User: What surface does this nanobody cover on its target, a DUF3775 domain-containing protein from Sphingomonadales?
Target sequence: MDRRSILASLLAFDRPLPELNDALDGLEWSDEPVETLRRTHIAAVVRRFAAATLTAGEVEAWASLVESREDLGFEPRHEEAIADALFDLGNPDLQGALHEIVDDLLEALEG
Starting nanobody: DVQLQASGGGSVQAGGSLRLSCVASQNVSDFVLMGWYRQVPGSQRERVALISKDRTLYAGSVEGRFTISRDNAKNSIYLQMNNLKPEDSAVYYCRALRSRNYWGQGTQVTVSS

Predicted structure:
């Protein structure tokens, strides 16, 4: 399994978390940023939560996985917005219930 | 190339205090944010505290007990940990973000009953 393909799948969140975790566990360590985490990746996950096709727990776990990677770049000039969004998604108790901040998240990511 | 050196871990009794330090090889003001994470074996790293130019954020489990701070002159961030509990025992990692994440080597914190 190719690292770039696994990271692209992670960013798209197009597989269940157990499958993504298994694939990530199979990778050798690397700090070369071969894929870029973008605002669109996060906005898509937020919209799937709002549409009830992802649970809050799935969003939190996803945010934790992408935030921890040393082999992901952050979209240039949007690193702070991405980091803030990931913090909110990974710690919804600190920011209130996730459904209460969906609109604010999307505005920060897309505005 | 960014290097982060975490230190200050150790063993302490419950209720005690420790102060962690993370020294960066570049100006800490050059990062979008820095922070502290912790990990116990078999678990993912969990967020403890983050600091940026304008704000600090804390995990609920440590709020009121832990304080993150930054010293630009020493290219360092710190984590003051007060009223430590056995559940705070973990390897603590420093994080810095610019175009990507940088992680330091961990420093062990052990809190005994």
């Amino acid at each position: 399994m190719d690292r770039r393909s696994i990271l692209a799948s992670l960013l798209a969140f197009d597989r269940p978390l157990p499958e993504l975790n298994d694939a990530l566990d199979g990778l050798e360590w690397s700090d070369e940023p071969v894929e870029t985490l973008r605002r669109t990746h996060i906005a898509a996950v937020v919209r799937r939560f709002a549409a009830a096709t992802l649970t809050a727990g799935e969003v939190e776990a996803w945010a934790s996985l992408v935030e921890s990677r040393e082999d992901l770049g952050f979209e240039p000039r949007h690193e702070e917005a991405i980091a803030d969004a990931l913090f909110d998604l990974g710690n919804p108790d600190l920011q209130g219930a996730l459904h209460e901040i969906v609109d604010d998240l999307l505005e920060a990511l897309e505005g | 190339d960014v290097q982060l050196q975490a230190s200050g871990g150790g063993s302490v009794q419950a209720g005690g205090s420790l102060r962690l330090s993370c020294v960066a090889s570049q100006n800490v003001s050059d990062f979008v944010l820095m922070g502290w994470y912790r990990q116990v074996p078999g678990s993912q790293r969990e967020r403890v505290a983050l600091i940026s130019k304008d704000r600090t954020l804390y995990a609920g489990s440590v709020e009121g007990r832990f304080t993150i701070s930054r010293d630009n002159a020493k290219n360092s961030i710190y984590l003051q940990m007060n009223n430590l509990k056995p559940e705070d025992s973990a390897v603590y990692y420093c994080r810095a973000l610019r175009s990507r994440n940088y992680w330091g080597q961990g420093t062990q914190v052990t809190v005994s009953s």

Model: It covers a largely acidic patch of helices, with a short strand and nearby loops. Target E67, E80, D84 and F87 lie in the helices, F74 in the strand, and D31 and E70 in loops. Numbering is sequential along each chain, without an antibody scheme. All structures and binding outcomes here are computed, not measured. Each trial is compared with the best design so far, called the reference.

User: Does Y58W, in CDR2, weaken or strengthen binding?

Model: It weakens predicted binding. Binder Y58 only grazes target F87, and tryptophan grazes target L94 instead. Binder L33 gains packing on target A83, but the larger ring itself finds little to hold.

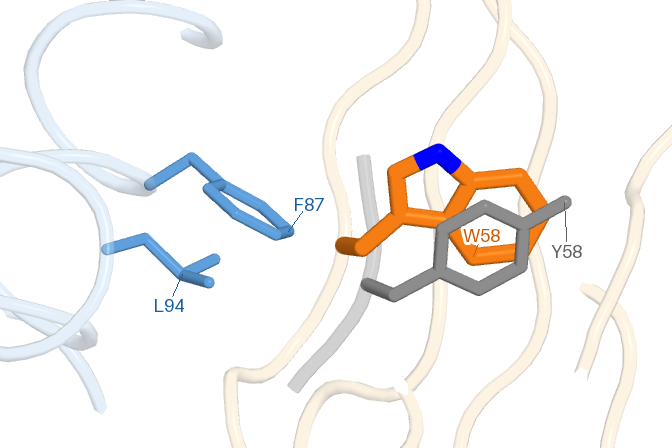
Y58W beside target F87 and L94, with the old side chain gray, the new one orange and target residues blue. Each close-up shows one of several predicted models, with close polar atoms joined by dashes; the text follows the consensus of the predictions, so the two can differ.

User: Does V32I, in CDR1, sacrifice binding strength?

Model: No, predicted strength is preserved. Both side chains pack against target E79 and E80, so the extra carbon seems to add little. Binder R47 loses its packing on target F87 without evident cost. The reference stays.

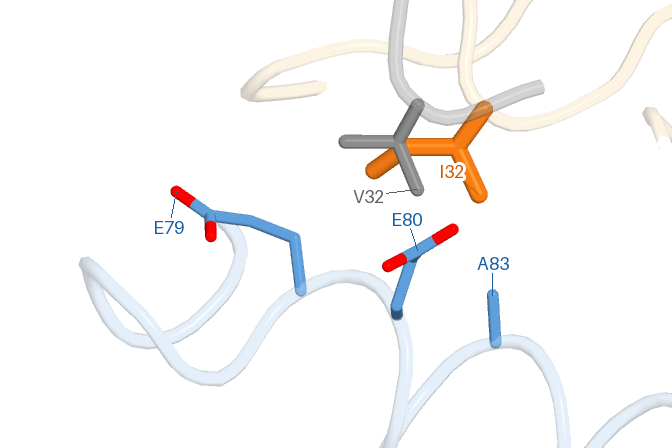
V32I with target E79, E80 and A83.

User: Should L50R, in CDR2, be avoided?

Model: Not necessarily; it is predicted to be neutral, and the reference stays. Arginine keeps leucine's packing on target F87 and adds salt bridges to target E80 and D84. The cost of taking these charges out of water may cancel the benefit.

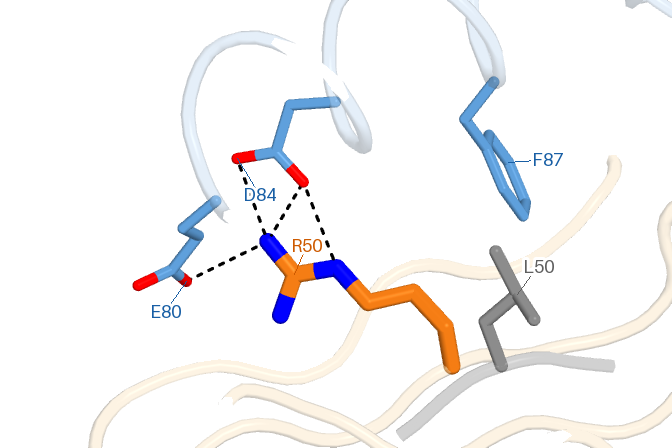
L50R with target E80, D84 and F87.

User: If L50V/R100Y, in CDR2 and CDR3, were the only difference from the reference, would binding remain the same?

Model: No, it is expected to decrease. Valine still packs on target F87. Tyrosine keeps arginine's contact with target P33 but loses the salt bridge and backbone hydrogen bond to target D31. The binder shifts, and its R47 leaves target F87 and G90. Neither edit can be blamed separately.

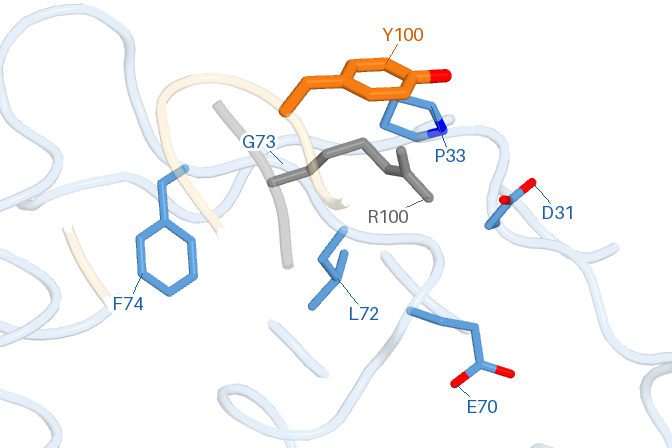
R100Y with target D31, P33, E70 and L72 to F74.

User: Summarise the binding consequence of L57R, in CDR2.

Model: Enhanced binding is predicted, and this becomes the reference. Leucine only packs on target F87. Arginine retains that contact, forms salt bridges with target D84 and D88, and hydrogen-bonds to the D84 backbone. Its long stem and charged tip probably suit an aromatic ring bordered by acids. Binder W103 also gains a backbone hydrogen bond to target E70.

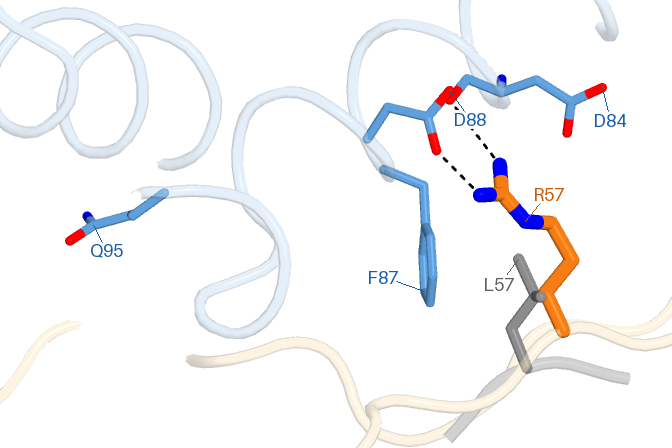
L57R with target D84, F87, D88 and Q95.

User: Is the Y102R variant, in CDR3, a weaker or stronger partner?

Model: Much weaker, the predictions say. Tyrosine just brushes target E70, and arginine finds no lasting partner. Binder R100 loses its salt bridge and packing with target D31, and binder N101 its hydrogen bond to the target R69 backbone. The tyrosine may help arrange the loop for its neighbours.

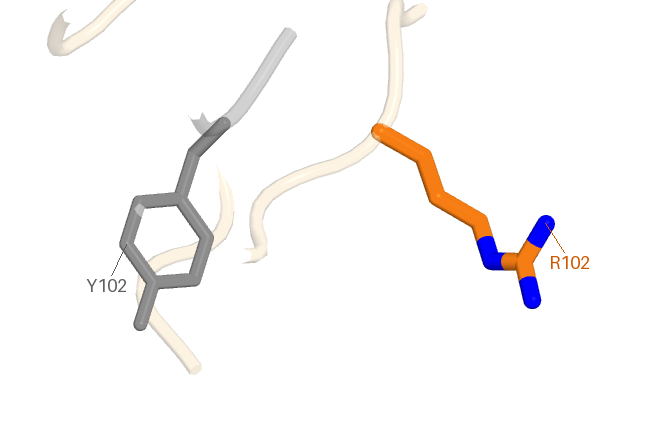
Y102R, with the old binder laid onto the new pose and no target residue close enough to draw.

User: Does S99T, in CDR3, weaken or strengthen binding?

Model: Neither; predicted binding is steady, so the reference stays. Both residues hydrogen-bond to target F74 backbone to backbone, which probably explains why an added methyl group matters little.

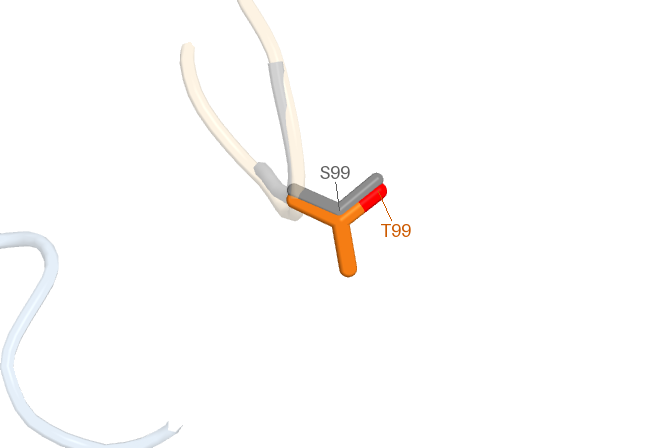
S99T, with no target residue close enough to draw.

User: Does R55L/Y58S, both in CDR2, sacrifice binding strength?

Model: Yes, predicted strength falls. Leucine cannot replace the salt bridge from binder R55 to target D84, and serine gives up the tyrosine's light touch on target F87. Losing the charge pair is a plausible cause, but the edits come together, so their shares are unknown.

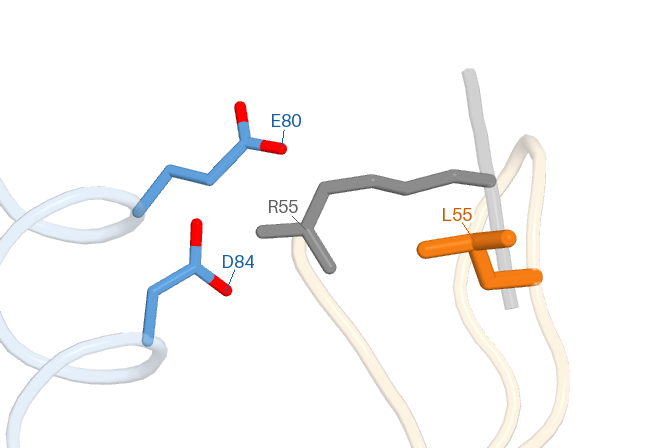
R55L with target E80 and D84.

User: Should Y58D, in CDR2, be avoided?

Model: Yes, modelled binding drops sharply. Aspartate grazes target F87 as tyrosine does, but the wider interface changes. Binder R47 trades its hydrogen bond to target S64 for one to target N91, and binder L33 and Y37 lose packing. A negative charge may sit badly near this acidic surface. Since tryptophan also fares worse, tyrosine may have a supporting role as well.

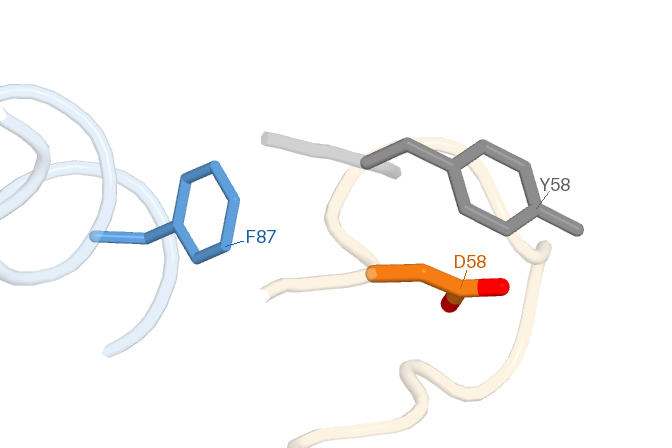
Y58D with target F87.

User: With Y58F/L97N, in CDR2 and CDR3, would binding remain the same?

Model: No, a large decrease is predicted. Phenylalanine makes no stable target contact. Binder L97 packs on target F74 and E79, whereas asparagine only skims F74. The binder shifts, bringing its V32 and L33 onto target F74 and pulling its Y37 off target E67. Lost hydrophobic packing could explain this, though neither edit is isolated.

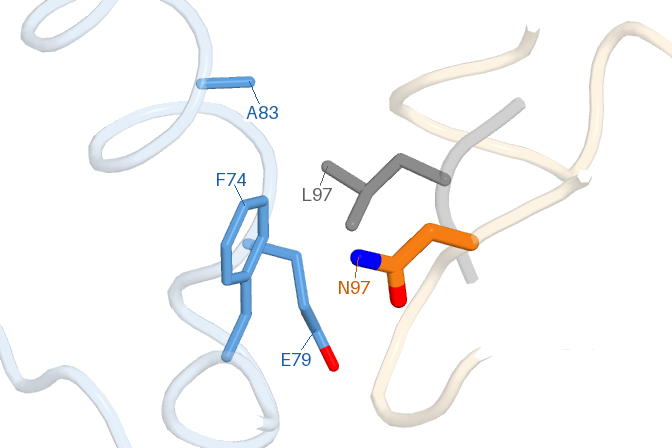
L97N with target F74, E79 and A83.

User: What is the binding consequence of S52N, in CDR2?

Model: Greatly reduced binding is predicted. Serine hydrogen-bonds to target E80, while asparagine bonds to target D84 and packs on F87. The binder moves, gaining a salt bridge from its K53 to target E80 but losing the hydrogen bond from its Y37 to target E67. The longer side chain may not fit the original arrangement.

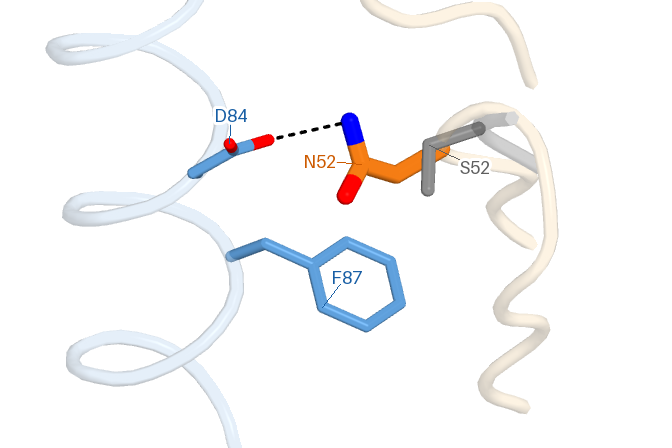
S52N with target D84 and F87, the old binder laid onto the new pose.

User: Is the L97F variant, in CDR3, a weaker or stronger partner?

Model: Far weaker, going by the prediction. Phenylalanine packs on target F74 and E79 just as leucine does. Yet binder R57 loses its hydrogen bond to the target D84 backbone, and binder W103 its backbone bond to target E70. The rigid ring may keep the surrounding interface from seating well.

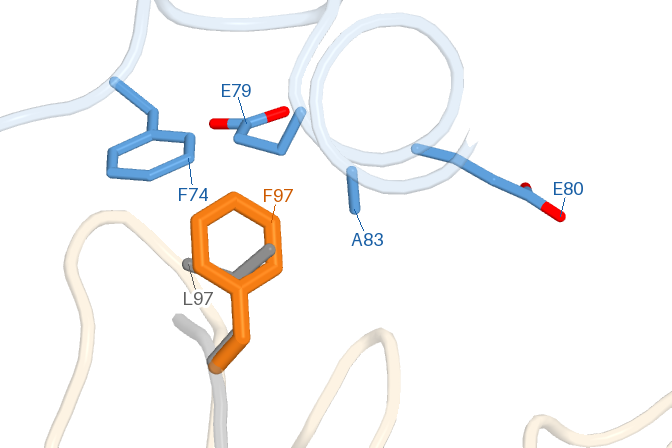
L97F with target F74, E79, E80 and A83.

User: Does R95L, at the base of CDR3, weaken or strengthen binding?

Model: It strengthens predicted binding and becomes the reference. Arginine forms a salt bridge with target E67, while leucine has no persistent target contact. Binder N101 also loses its hydrogen bond to the target R69 backbone, so the contacts do not explain the gain. With binder Y37 and R47 already serving target E67, another arginine there may be surplus.

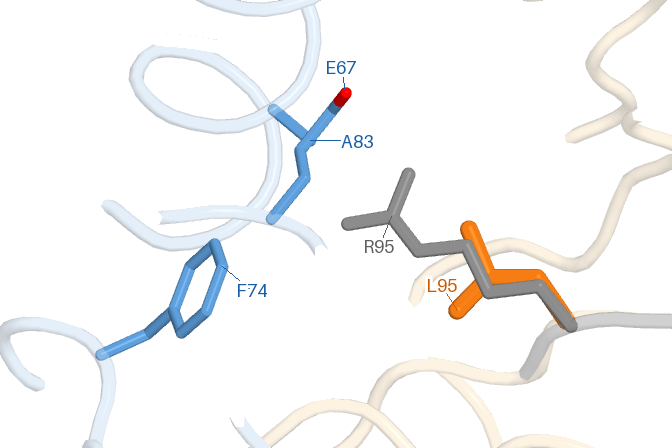
R95L with target E67, F74 and A83.

User: Does V28I/R100N, in CDR1 and CDR3, sacrifice binding strength?

Model: No, predicted strength improves, and both edits enter the reference. Neither residue at binder position 28 keeps contact with the target. In the outgoing reference, binder R100 forms salt bridges with target D31 and E70. Asparagine gives these up, keeps a hydrogen bond to the E70 backbone, adds one to the D31 backbone and packs on target P33. A compact amide may suit these loops, but an indirect contribution from V28I cannot be excluded.

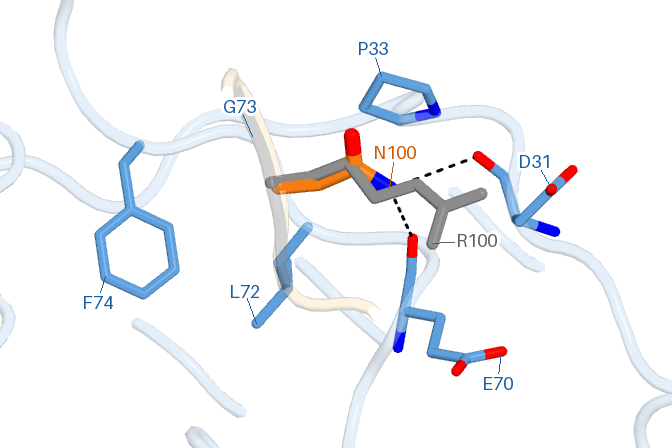
R100N with target D31, P33, E70 and L72 to F74.

User: Should L97Y, in CDR3, be avoided?

Model: Yes, predicted binding falls steeply. Tyrosine keeps leucine's packing on target F74 and E79 and adds a hydrogen bond to the F74 backbone. However, binder V32 and R55 lose their packing and salt bridge, respectively, with target E80, and binder R57 loses its bond to the target D84 backbone. As with phenylalanine, an aromatic ring here seems to disturb contacts elsewhere.

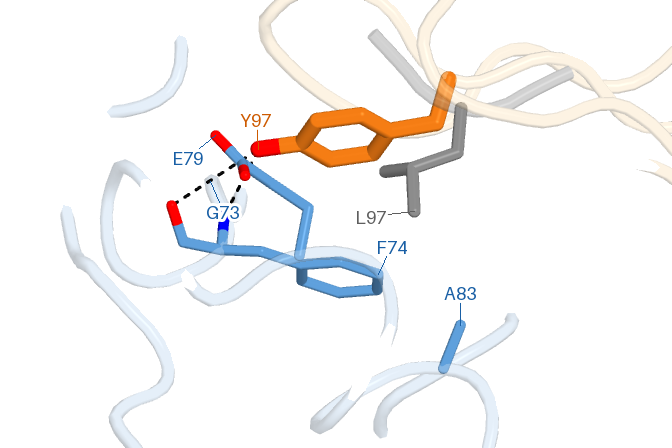
L97Y with target G73, F74, E79 and A83.

User: With R57L/L97Y, in CDR2 and CDR3, would binding remain the same?

Model: No, it is expected to decrease greatly. The binder has no reliably predicted placement, so its new contacts cannot be described. Leucine cannot make the salt bridges from binder R57 to target D84 and D88, but L97Y alone already fares far worse, leaving the added cost of R57L unclear.

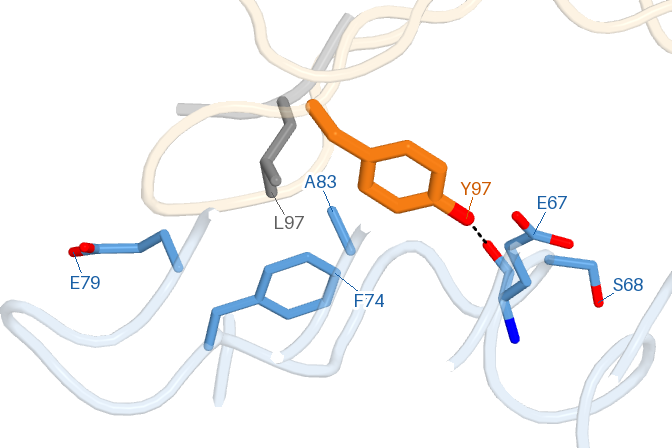
L97Y with target E67, S68, F74, E79 and A83.

User: Summarise the binding consequence of L33Y, in CDR1.

Model: Reduced binding is predicted. Leucine packs on target A83. Tyrosine keeps that, extends to target E80 and D84, and hydrogen-bonds to D84. These added contacts do not explain the decline, though the ring might crowd acids that CDR2 already engages.

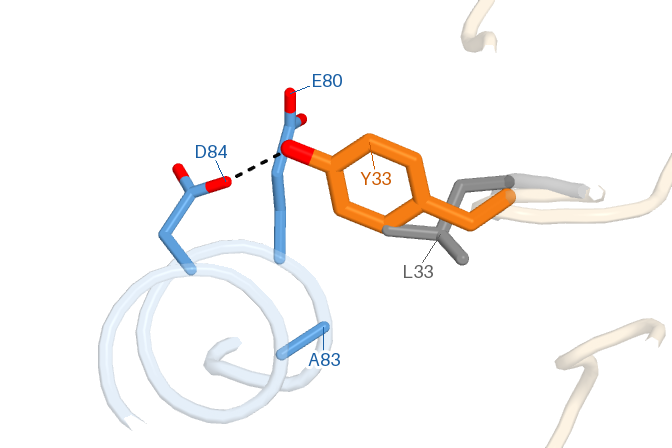
L33Y with target E80, A83 and D84.

User: Which design comes out best overall?

Model: The one carrying V28I/L57R/R95L/R100N. It is predicted to bind far better than the start, with a confidently modelled interface.
Final sequence: DVQLQASGGGSVQAGGSLRLSCVASQNISDFVLMGWYRQVPGSQRERVALISKDRTRYAGSVEGRFTISRDNAKNSIYLQMNNLKPEDSAVYYCLALRSNNYWGQGTQVTVSS

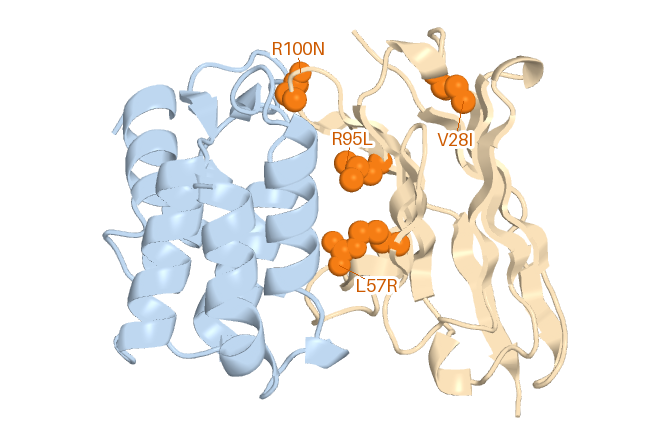
The final complex, with the target pale blue, the binder pale orange and side chains that differ from the start as orange spheres.

User: What does this target want from a binder?

Model: The predictions favor arginine at binder position 57, packing on target F87 while pairing with target D84 and D88. Around it, the best design keeps R55 against target E80 and D84, a small S52 bonding to target E80, and aliphatic L33 and L50 on target A83 and F87. Framework residues Y37, R47 and W103 hold the region around target E67.

In CDR3, the predictions favor leucine at 97 against target F74 and E79, and leucine over arginine at 95. Serine or threonine at 99 supplies the backbone bond to target F74. Asparagine at 100 bonds to the target's loop backbone, though its benefit is seen only alongside V28I. Tyrosines at binder positions 58 and 102 seem worth keeping despite their modest contacts.

The predictions disfavor aromatic rings at binder position 97, tyrosine at 33, asparagine at 52, and aspartate or tryptophan at 58. Although the surface is acidic, positive charge is favored only where it fits: introducing arginine improves predicted binding at 57, changes little at 50 and costs heavily at 102.